Mutating a nanobody against an Amycolatopsis DUF2188 domain-containing protein

Target, the DUF2188 domain-containing protein from Amycolatopsis (possibly just one domain of it): MAEGDVHTYYEDGLWKNRVEGGRRASNTSPRRVDAVLAGRQIARKRRVGHFVHTPEGEVETERDFRPRRTER

Starting nanobody, numbered sequentially along the chain: QVQLVESGGGLVQAGDSLTLSCAASGRTSSIYVLGWFRQHPGKEREFVASIWSVIGITYYADSVKGRFTISRDDVKNMVYLQMNSLKPEDTAVYYCAAAERLRAGLSPEYYDYWGQGTQVTVSS

Co-folded model of the target and the binder:
Amino acid sequence: MAEGDVHTYYEDGLWKNRVEGGRRASNTSPRRVDAVLAGRQIARKRRVGHFVHTPEGEVETERDFRPRRTER
Amino acid sequence: QVQLVESGGGLVQAGDSLTLSCAASGRTSSIYVLGWFRQHPGKEREFVASIWSVIGITYYADSVKGRFTISRDDVKNMVYLQMNSLKPEDTAVYYCAAAERLRAGLSPEYYDYWGQGTQVTVSS
């Protein structure tokens, strides 16, 4: 499990961002596009991966800001 | 290598509750997602529920939402499926599944490891 990866997901009517290792959502928005942009900025600053979930649970890598070394 | 073993299946009556367990062993630290699938006679396996290991995000199929709850115990390397208000249409073989990939989905093809399955039969 890569430390600090950011997940954008839908829960309880809101789009949320959660950082792996954190206990709570770091921000929320009623609009997917806003939450995705916020999550991307967090992932860029932290140099980690950014994953976006559909409300049903499909997941894609949105952006990958991890260092070029492939630590899996 | 990860091994998954389901238990807790059986015969119950409509309206009953039942808890399925899945014991994970091996290189479990590499698992991103744990899930439950089920297979009705003559049908393909269908998604039931999933839980992301570290962040704890859960997903449920519409047909079980509100009735089933997935949870995990990190200390024991166990994943549970609490099934409440069971219906005859919940009758199926239930499978525990695990994914190592950075991307996971609702299709069985996204899961790398599977248990042997446990039969749940709900009589009316």
């Amino acid at each position: 499990m890569a430390e600090g990866d950011v997940h954008t997901y839908y829960e309880d009517g809101l789009w949320k961002n959660r950082v792996e290792g954190g206990r709570r959502a770091s921000n929320t928005s009623p609009r997917r596009v806003d939450a995705v942009l916020a999550g991307r900025q967090i992932a860029r600053k932290r140099r980690v991966g950014h994953f976006v979930h559909t409300p049903e649970g499909e997941v894609e890598t949105e952006r990958d800001f991890r260092p070029r070394r492939t630590e899996r | 290598q990860v091994q998954l073993v389901e238990s807790g299946g059986g015969l119950v009556q409509a309206g009953d509750s039942l808890t399925l367990s899945c014991a994970a062993s091996g290189r479990t630290s590499s698992i991103y997602v744990l899930g439950w699938f089920r297979q009705h006679p003559g049908k393909e396996r269908e998604f039931v529920a999933s839980i992301w290991s570290v962040i704890g995000i859960t997903y449920y199929a519409d047909s079980v939402k509100g009735r089933f709850t997935i949870s995990r115990d990190d200390v024991k390397n166990m994943v549970y499926l609490q099934m409440n208000s069971l219906k005859p249409e919940d009758t199926a073989v239930y499978y525990c599944a695990a994914a190592e990939r950075l991307r996971a989905g609702l299709s069985p093809e996204y899961y790398d490891y599977w248990g042997q399955g446990t039969q749940v039969t709900v009589s009316s």

All structures and binding changes here are computed predictions, not measurements.

Mutant 1. The sequence containing R103T, in CDR3, is predicted to bind more loosely than the starting design. The arginine only grazes target V59, yet with threonine the complex has no reliable modelled arrangement. So marginal a contact doesn't explain the loss. The starting design stays the running best.

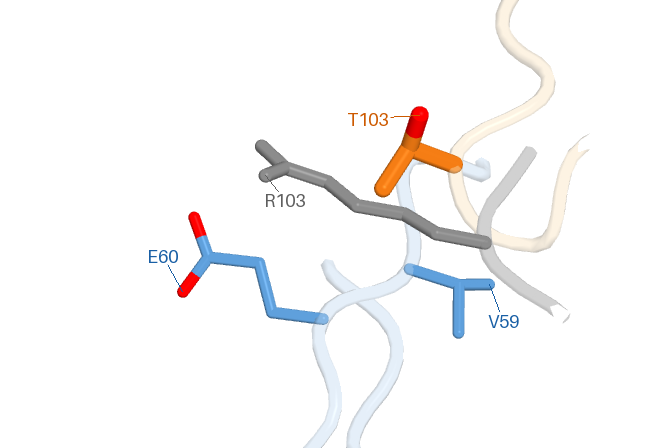
R103T beside target V59 and E60, with the old side chain in gray, the new one in orange and target residues in blue. In every panel, a dashed line is a polar contact in that particular model; the text counts only contacts that most of the models share.

Mutant 2. In silico, I55L in CDR2 plus G105N in CDR3 should leave affinity about the same. Leucine, an isomer of isoleucine, keeps the packing against target H7, R18 and E20 and the backbone hydrogen bond to R18. Asparagine skims target G57 and E58, as glycine did. Elsewhere, binder V54 loses target M1, and binder A104 loses its backbone hydrogen bond with target V59. Neither mutation is kept.

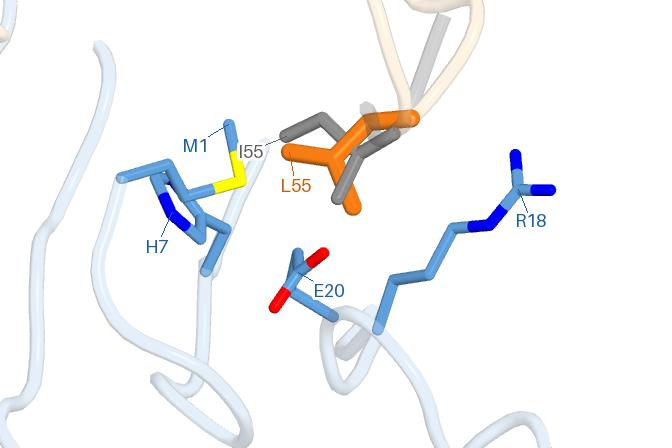
I55L with target M1, H7, R18 and E20.

Mutant 3. For this binder, L102N in CDR3 is predicted to help binding. Leucine lies against target F51; asparagine holds that contact and adds a hydrogen bond to target D5. An amide probably suits a spot where an acidic group sits next to an aromatic ring, since leucine offers the acid nothing. The gain comes even though binder Y32 and V54 lose their packing on target M1. This becomes the running best.

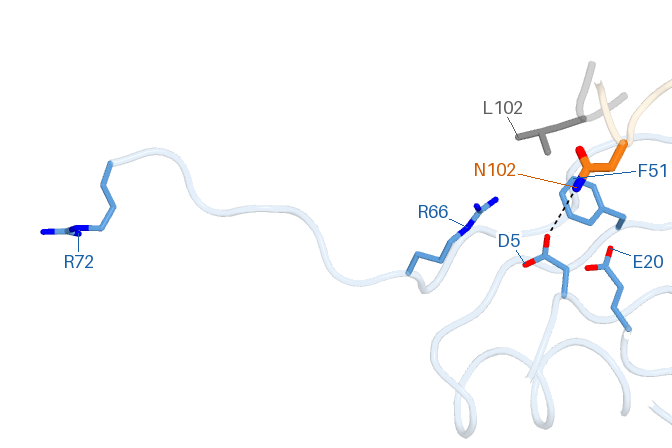
L102N with target D5, E20, F51, R66 and R72.

Mutant 4. The sequence containing Y59N, in CDR2, is expected to bind far more loosely. The tyrosine hydrogen-bonds to target H53 and rests against H53, E56 and G57. With asparagine, no dependable binding arrangement emerges. It can form hydrogen bonds too, but likely lacks the reach and broad ring face to fill this place. Y59 stays.

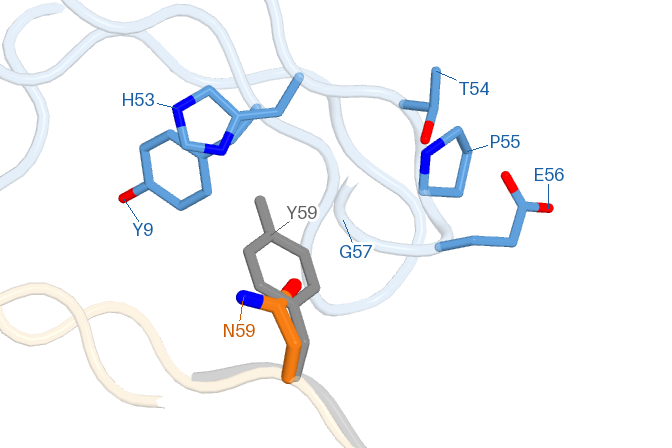
Y59N, laid onto the earlier design's pose, with target Y9, H53, T54, P55, E56 and G57.

Mutant 5. In silico, V54G in CDR2 should make little difference to affinity. Valine packs against target E20, whereas glycine only brushes the loop of E20, G21 and G22. The valine's packing seems to be worth little here. The running best is unchanged.

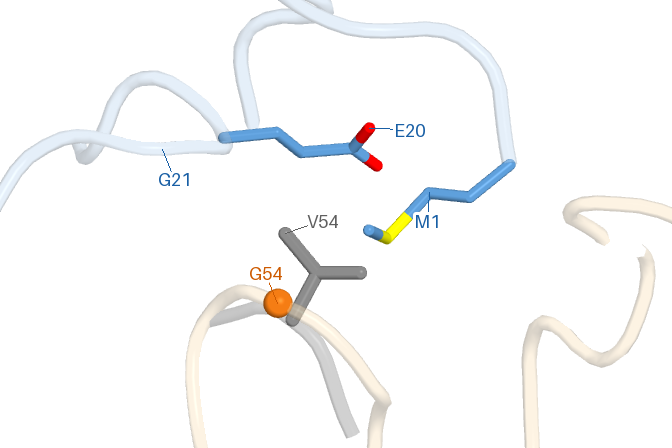
V54G with target M1, E20 and G21.

Mutant 6. For this binder, A104G in CDR3 is predicted to be roughly binding-neutral. Alanine sits at the fringe of target G57 and V59, and glycine at the fringe of E58 and V59, so the methyl group apparently has little to do. Binder Y32 picks up a hydrogen bond to target D5, without a clear overall benefit. The mutation is not kept.

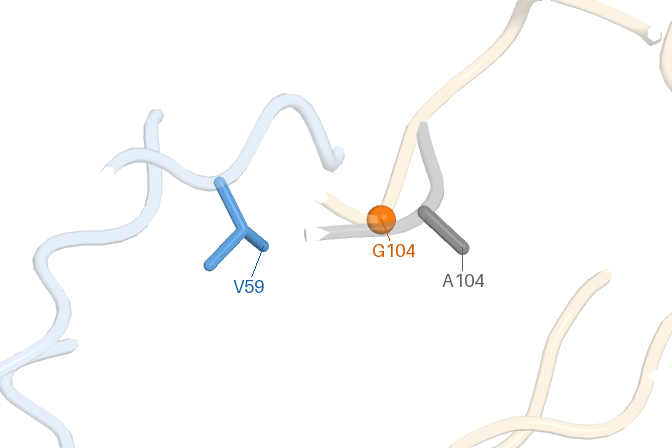
A104G beside target V59.

Mutant 7. The sequence containing R103T, now on the L102N background, is predicted to bind about as tightly as the running best. Where arginine hardly reaches target V59, threonine settles against target F51, E60 and T61, but the extra packing brings no clear gain. The contrast with mutant 1 suggests that tolerance here depends on the neighboring residue at 102. R103 stays.

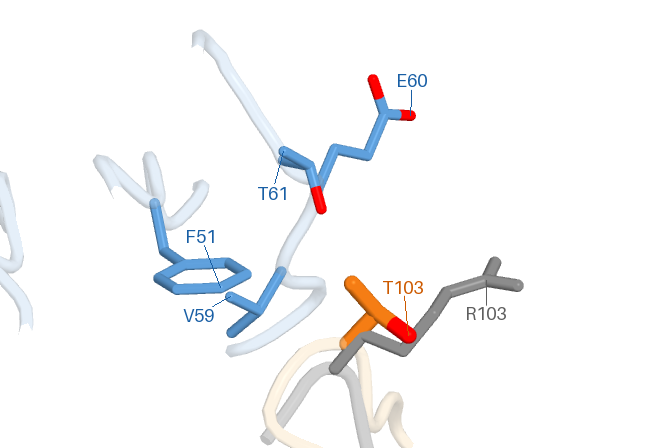
R103T with target F51, V59, E60 and T61.

Mutant 8. In silico, R103Y and L106N together, both in CDR3, should lower affinity. Beforehand, R103 is only in glancing contact with target V59, while L106 lies against target E56 and G57. Afterwards the placement of the nanobody is uncertain. Trading leucine's nonpolar surface for an amide could be the cause, but so could the bulky ring at 103. Both are dropped.

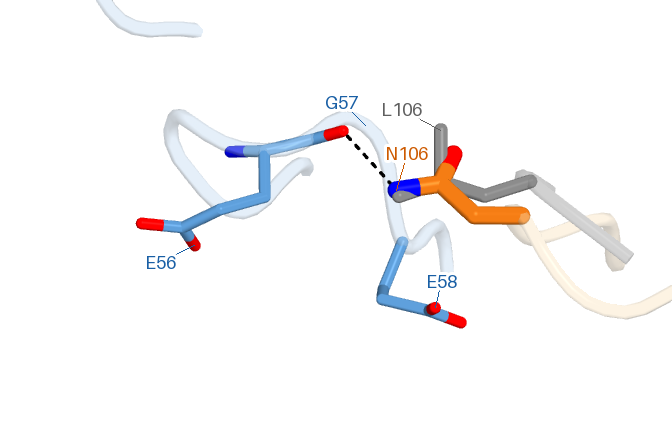
L106N with target E56, G57 and E58.

Mutant 9. For this binder, the combination of Y32K in CDR1, S53V and I57V in CDR2, and A104G in CDR3 is predicted to help binding. Tyrosine 32 barely meets target E20, whereas the positively charged lysine forms a salt bridge with it. Binder position 53 has no consistent target contact either way, valine 57 packs against target Y9 as isoleucine did, and position 104 remains peripheral. Binder N102 also gains packing on target H7 and a hydrogen bond to E20. Better pairing with that glutamate is a plausible explanation, though no single mutation can take the credit. All four go into the new running best.

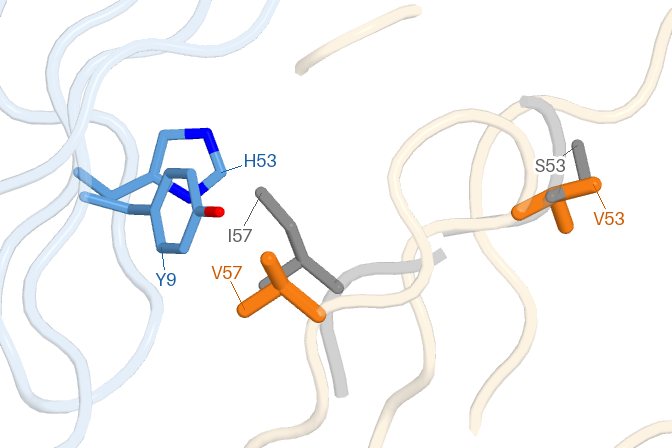
I57V and S53V with target Y9 and H53.

Mutant 10. The sequence containing G56L and Y59H, both in CDR2, is predicted to bind much more loosely. Binder G56 has no lasting contact with the target, while Y59 hydrogen-bonds to target H53 and covers H53, P55, E56 and G57. The mutant cannot be placed with confidence. Histidine's shorter, more polar ring may be a poor substitute, or leucine may distort a loop that needs glycine. Neither is kept.

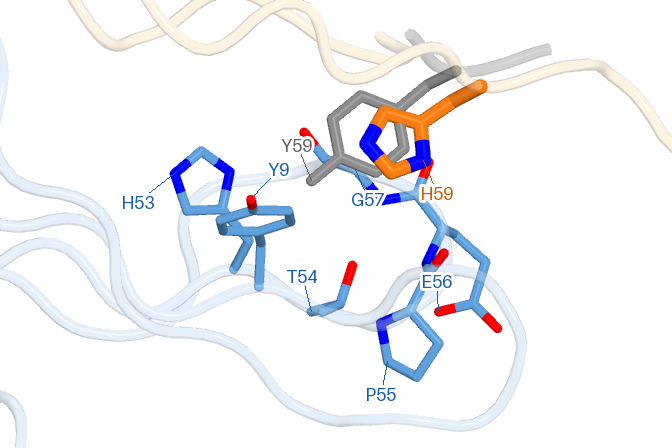
Y59H with target Y9, H53, T54, P55, E56 and G57.

Mutant 11. In silico, W52N, V54N and Y59N in CDR2, with R103F in CDR3, should lower affinity sharply. The set removes the tryptophan lying against target H7, H53 and V59, the valine against target E20, the tyrosine at target H53 and its adjoining loop, and an arginine that just brushes target V59 and E62. No trustworthy complex results. Y59N alone is already very costly in mutant 4, so this says little about the other three. The running best stands.

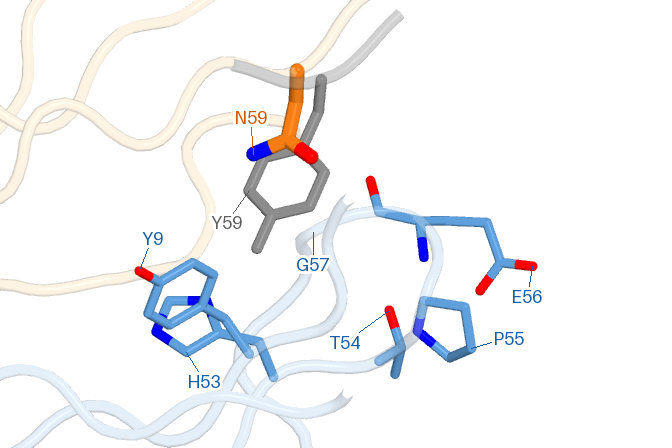
Y59N with target Y9, H53, T54, P55, E56 and G57.

Mutant 12. For this binder, N102F in CDR3 is predicted to hinder binding severely. Phenylalanine still packs against target H7 and F51, but cannot make asparagine's hydrogen bonds to target D5 and E20. Further along the loop, binder G105 gains a backbone hydrogen bond with target G57, and binder L106 loses its own to target E58. Taken with mutant 3, this suggests that nonpolar packing at 102 is no substitute for a polar partner to the nearby acids. N102 stays.

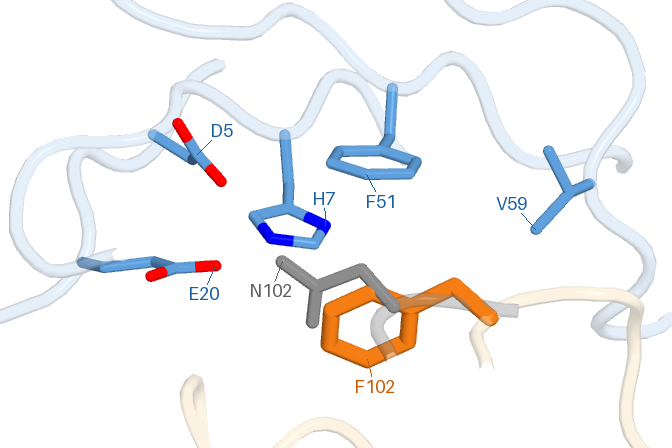
N102F with target D5, H7, E20, F51 and V59.

Mutant 13. The sequence containing V54G, this time on the mutant 9 background, is expected to bind more tightly. Valine's packing on target E20 gives way to a backbone-to-backbone hydrogen bond with target G21, and binder I55 now also reaches target Y9. Glycine's small size and flexibility probably let CDR2 sit closer. That bond is absent in mutant 5, where the same mutation is neutral, so the benefit seems to depend on the changes made since. This is the new running best.

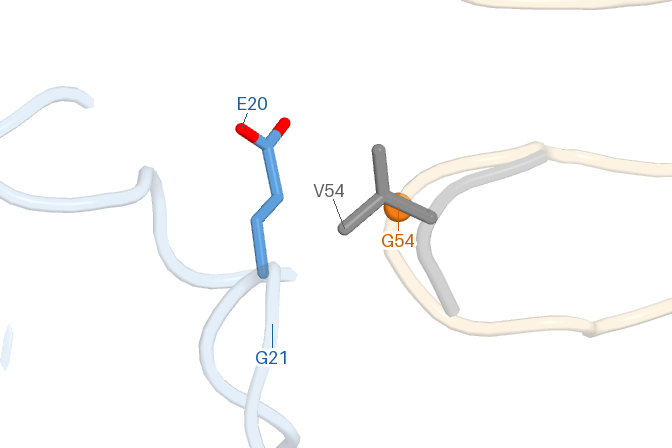
V54G with target E20 and G21.

Mutant 14. In silico, Y59N on this newer background should lower affinity greatly. The asparagine only skims target E56 and G57, giving up the tyrosine's hydrogen bond to H53 and its packing along H53, P55, E56 and G57. Binder I55 also loses target Y9. A new hydrogen bond from binder S107 to target E58 does not compensate, and the mutation is discarded.

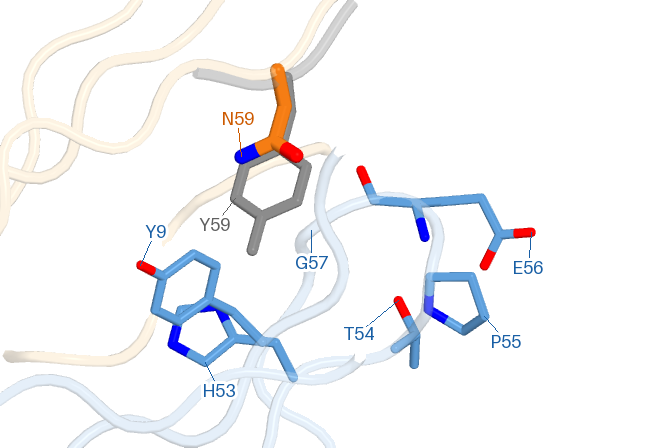
Y59N with target Y9, H53, T54, P55, E56 and G57.

Mutant 15. For this binder, Y59T in CDR2 is predicted to hinder binding badly. Threonine has a hydroxyl, but holds it close to the backbone. It makes none of tyrosine's contacts with target H53 or P55 and scarcely meets E56 and G57, while binder I55 again loses target Y9. The position seems to need the ring both for packing and to carry the hydroxyl out to H53. Y59 is retained.

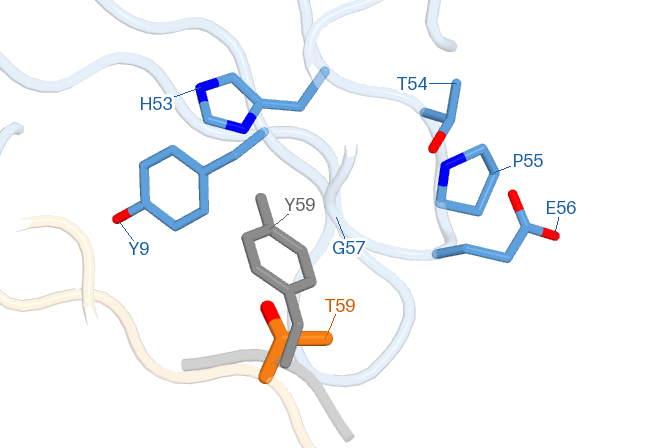
Y59T with target Y9, H53, T54, P55, E56 and G57.

Mutant 16. The sequence containing Y110N, in CDR3, is predicted to bind with essentially unchanged tightness. Tyrosine and asparagine both make only passing contact with target E58, so on this background there is apparently little to lose. The running best keeps Y110.

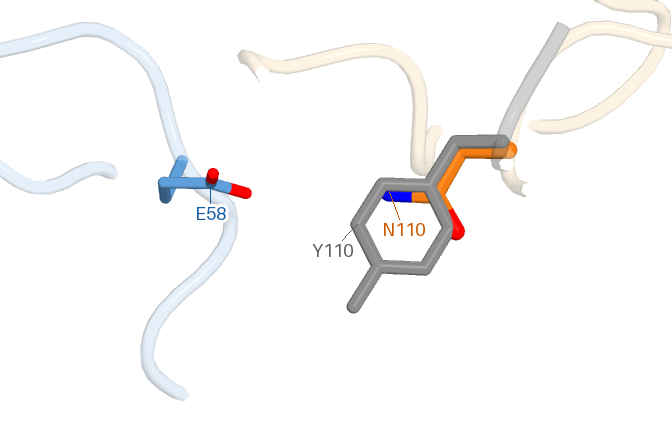
Y110N beside target E58.

Mutant 17. In silico, G105S and S107R together, both in CDR3, should raise affinity. Glycine 105 only grazes target G57 and E58. Serine packs against G57, hydrogen-bonds to its backbone through both side chain and main chain, and adds a backbone hydrogen bond to E58. Arginine 107, like the serine it replaces, barely meets target E58, while binder Y110 now packs against that glutamate and hydrogen-bonds to it. The contacts point toward S105, though arginine's charge could help near an acidic loop, and the two are not tested separately. Both are carried forward.

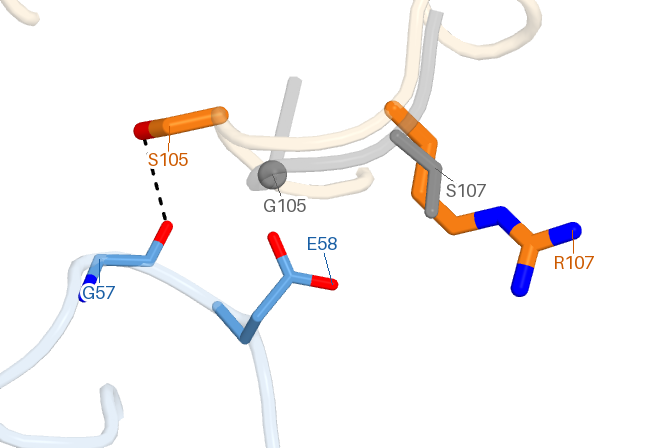
G105S and S107R with target G57 and E58.

The best design overall is mutant 17, carrying Y32K, S53V, V54G, I57V, L102N, A104G, G105S and S107R. It is predicted to bind far better than the starting design, and its interface is modelled with confidence.

Final sequence: QVQLVESGGGLVQAGDSLTLSCAASGRTSSIKVLGWFRQHPGKEREFVASIWVGIGVTYYADSVKGRFTISRDDVKNMVYLQMNSLKPEDTAVYYCAAAERNRGSLRPEYYDYWGQGTQVTVSS

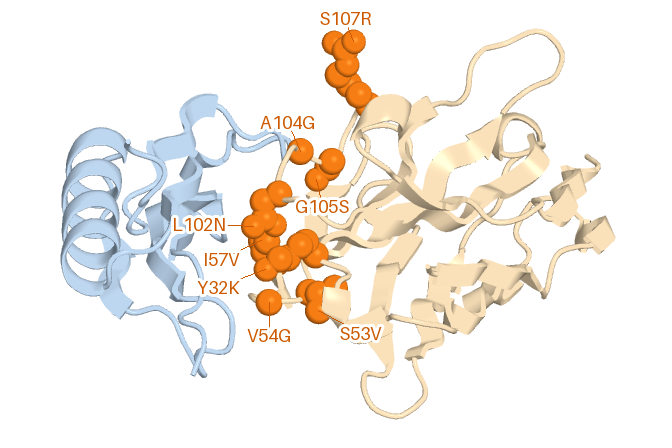
The whole final complex, with the target in pale blue, the binder in pale orange and side chains that differ from the start as orange spheres.

So what does this target want? The predictions favor a CDR2 that covers its strand residues with aromatic and aliphatic side chains. The clearest preference is for tyrosine at binder position 59, against target H53 and the loop from P55 to G57. Binder W52 lies on target H7, H53 and V59, although it is never mutated alone. Binder I55 covers target H7, Y9, R18 and E20, with leucine apparently tolerated, and valine or isoleucine at binder 57 meets target Y9.

Around the target's acidic loops, the predictions favor polar partners and a close backbone fit. That means asparagine at binder 102, which packs on target H7 and F51 while hydrogen-bonding to E20, and glycine at binder 54, which can pair with target G21 on the right background. Lysine at binder 32, facing target E20, and serine at binder 105, along target G57 and E58, also fit this picture, though each arrives with other mutations. Binder L106 and Y110 complete the contact with that second loop.

The main things the predictions argue against are shorter side chains at binder 59 and purely nonpolar ones at 102. Binder positions 103 and 104 lie at the edge of the interface, and no mutation tried alone at either one improves predicted binding.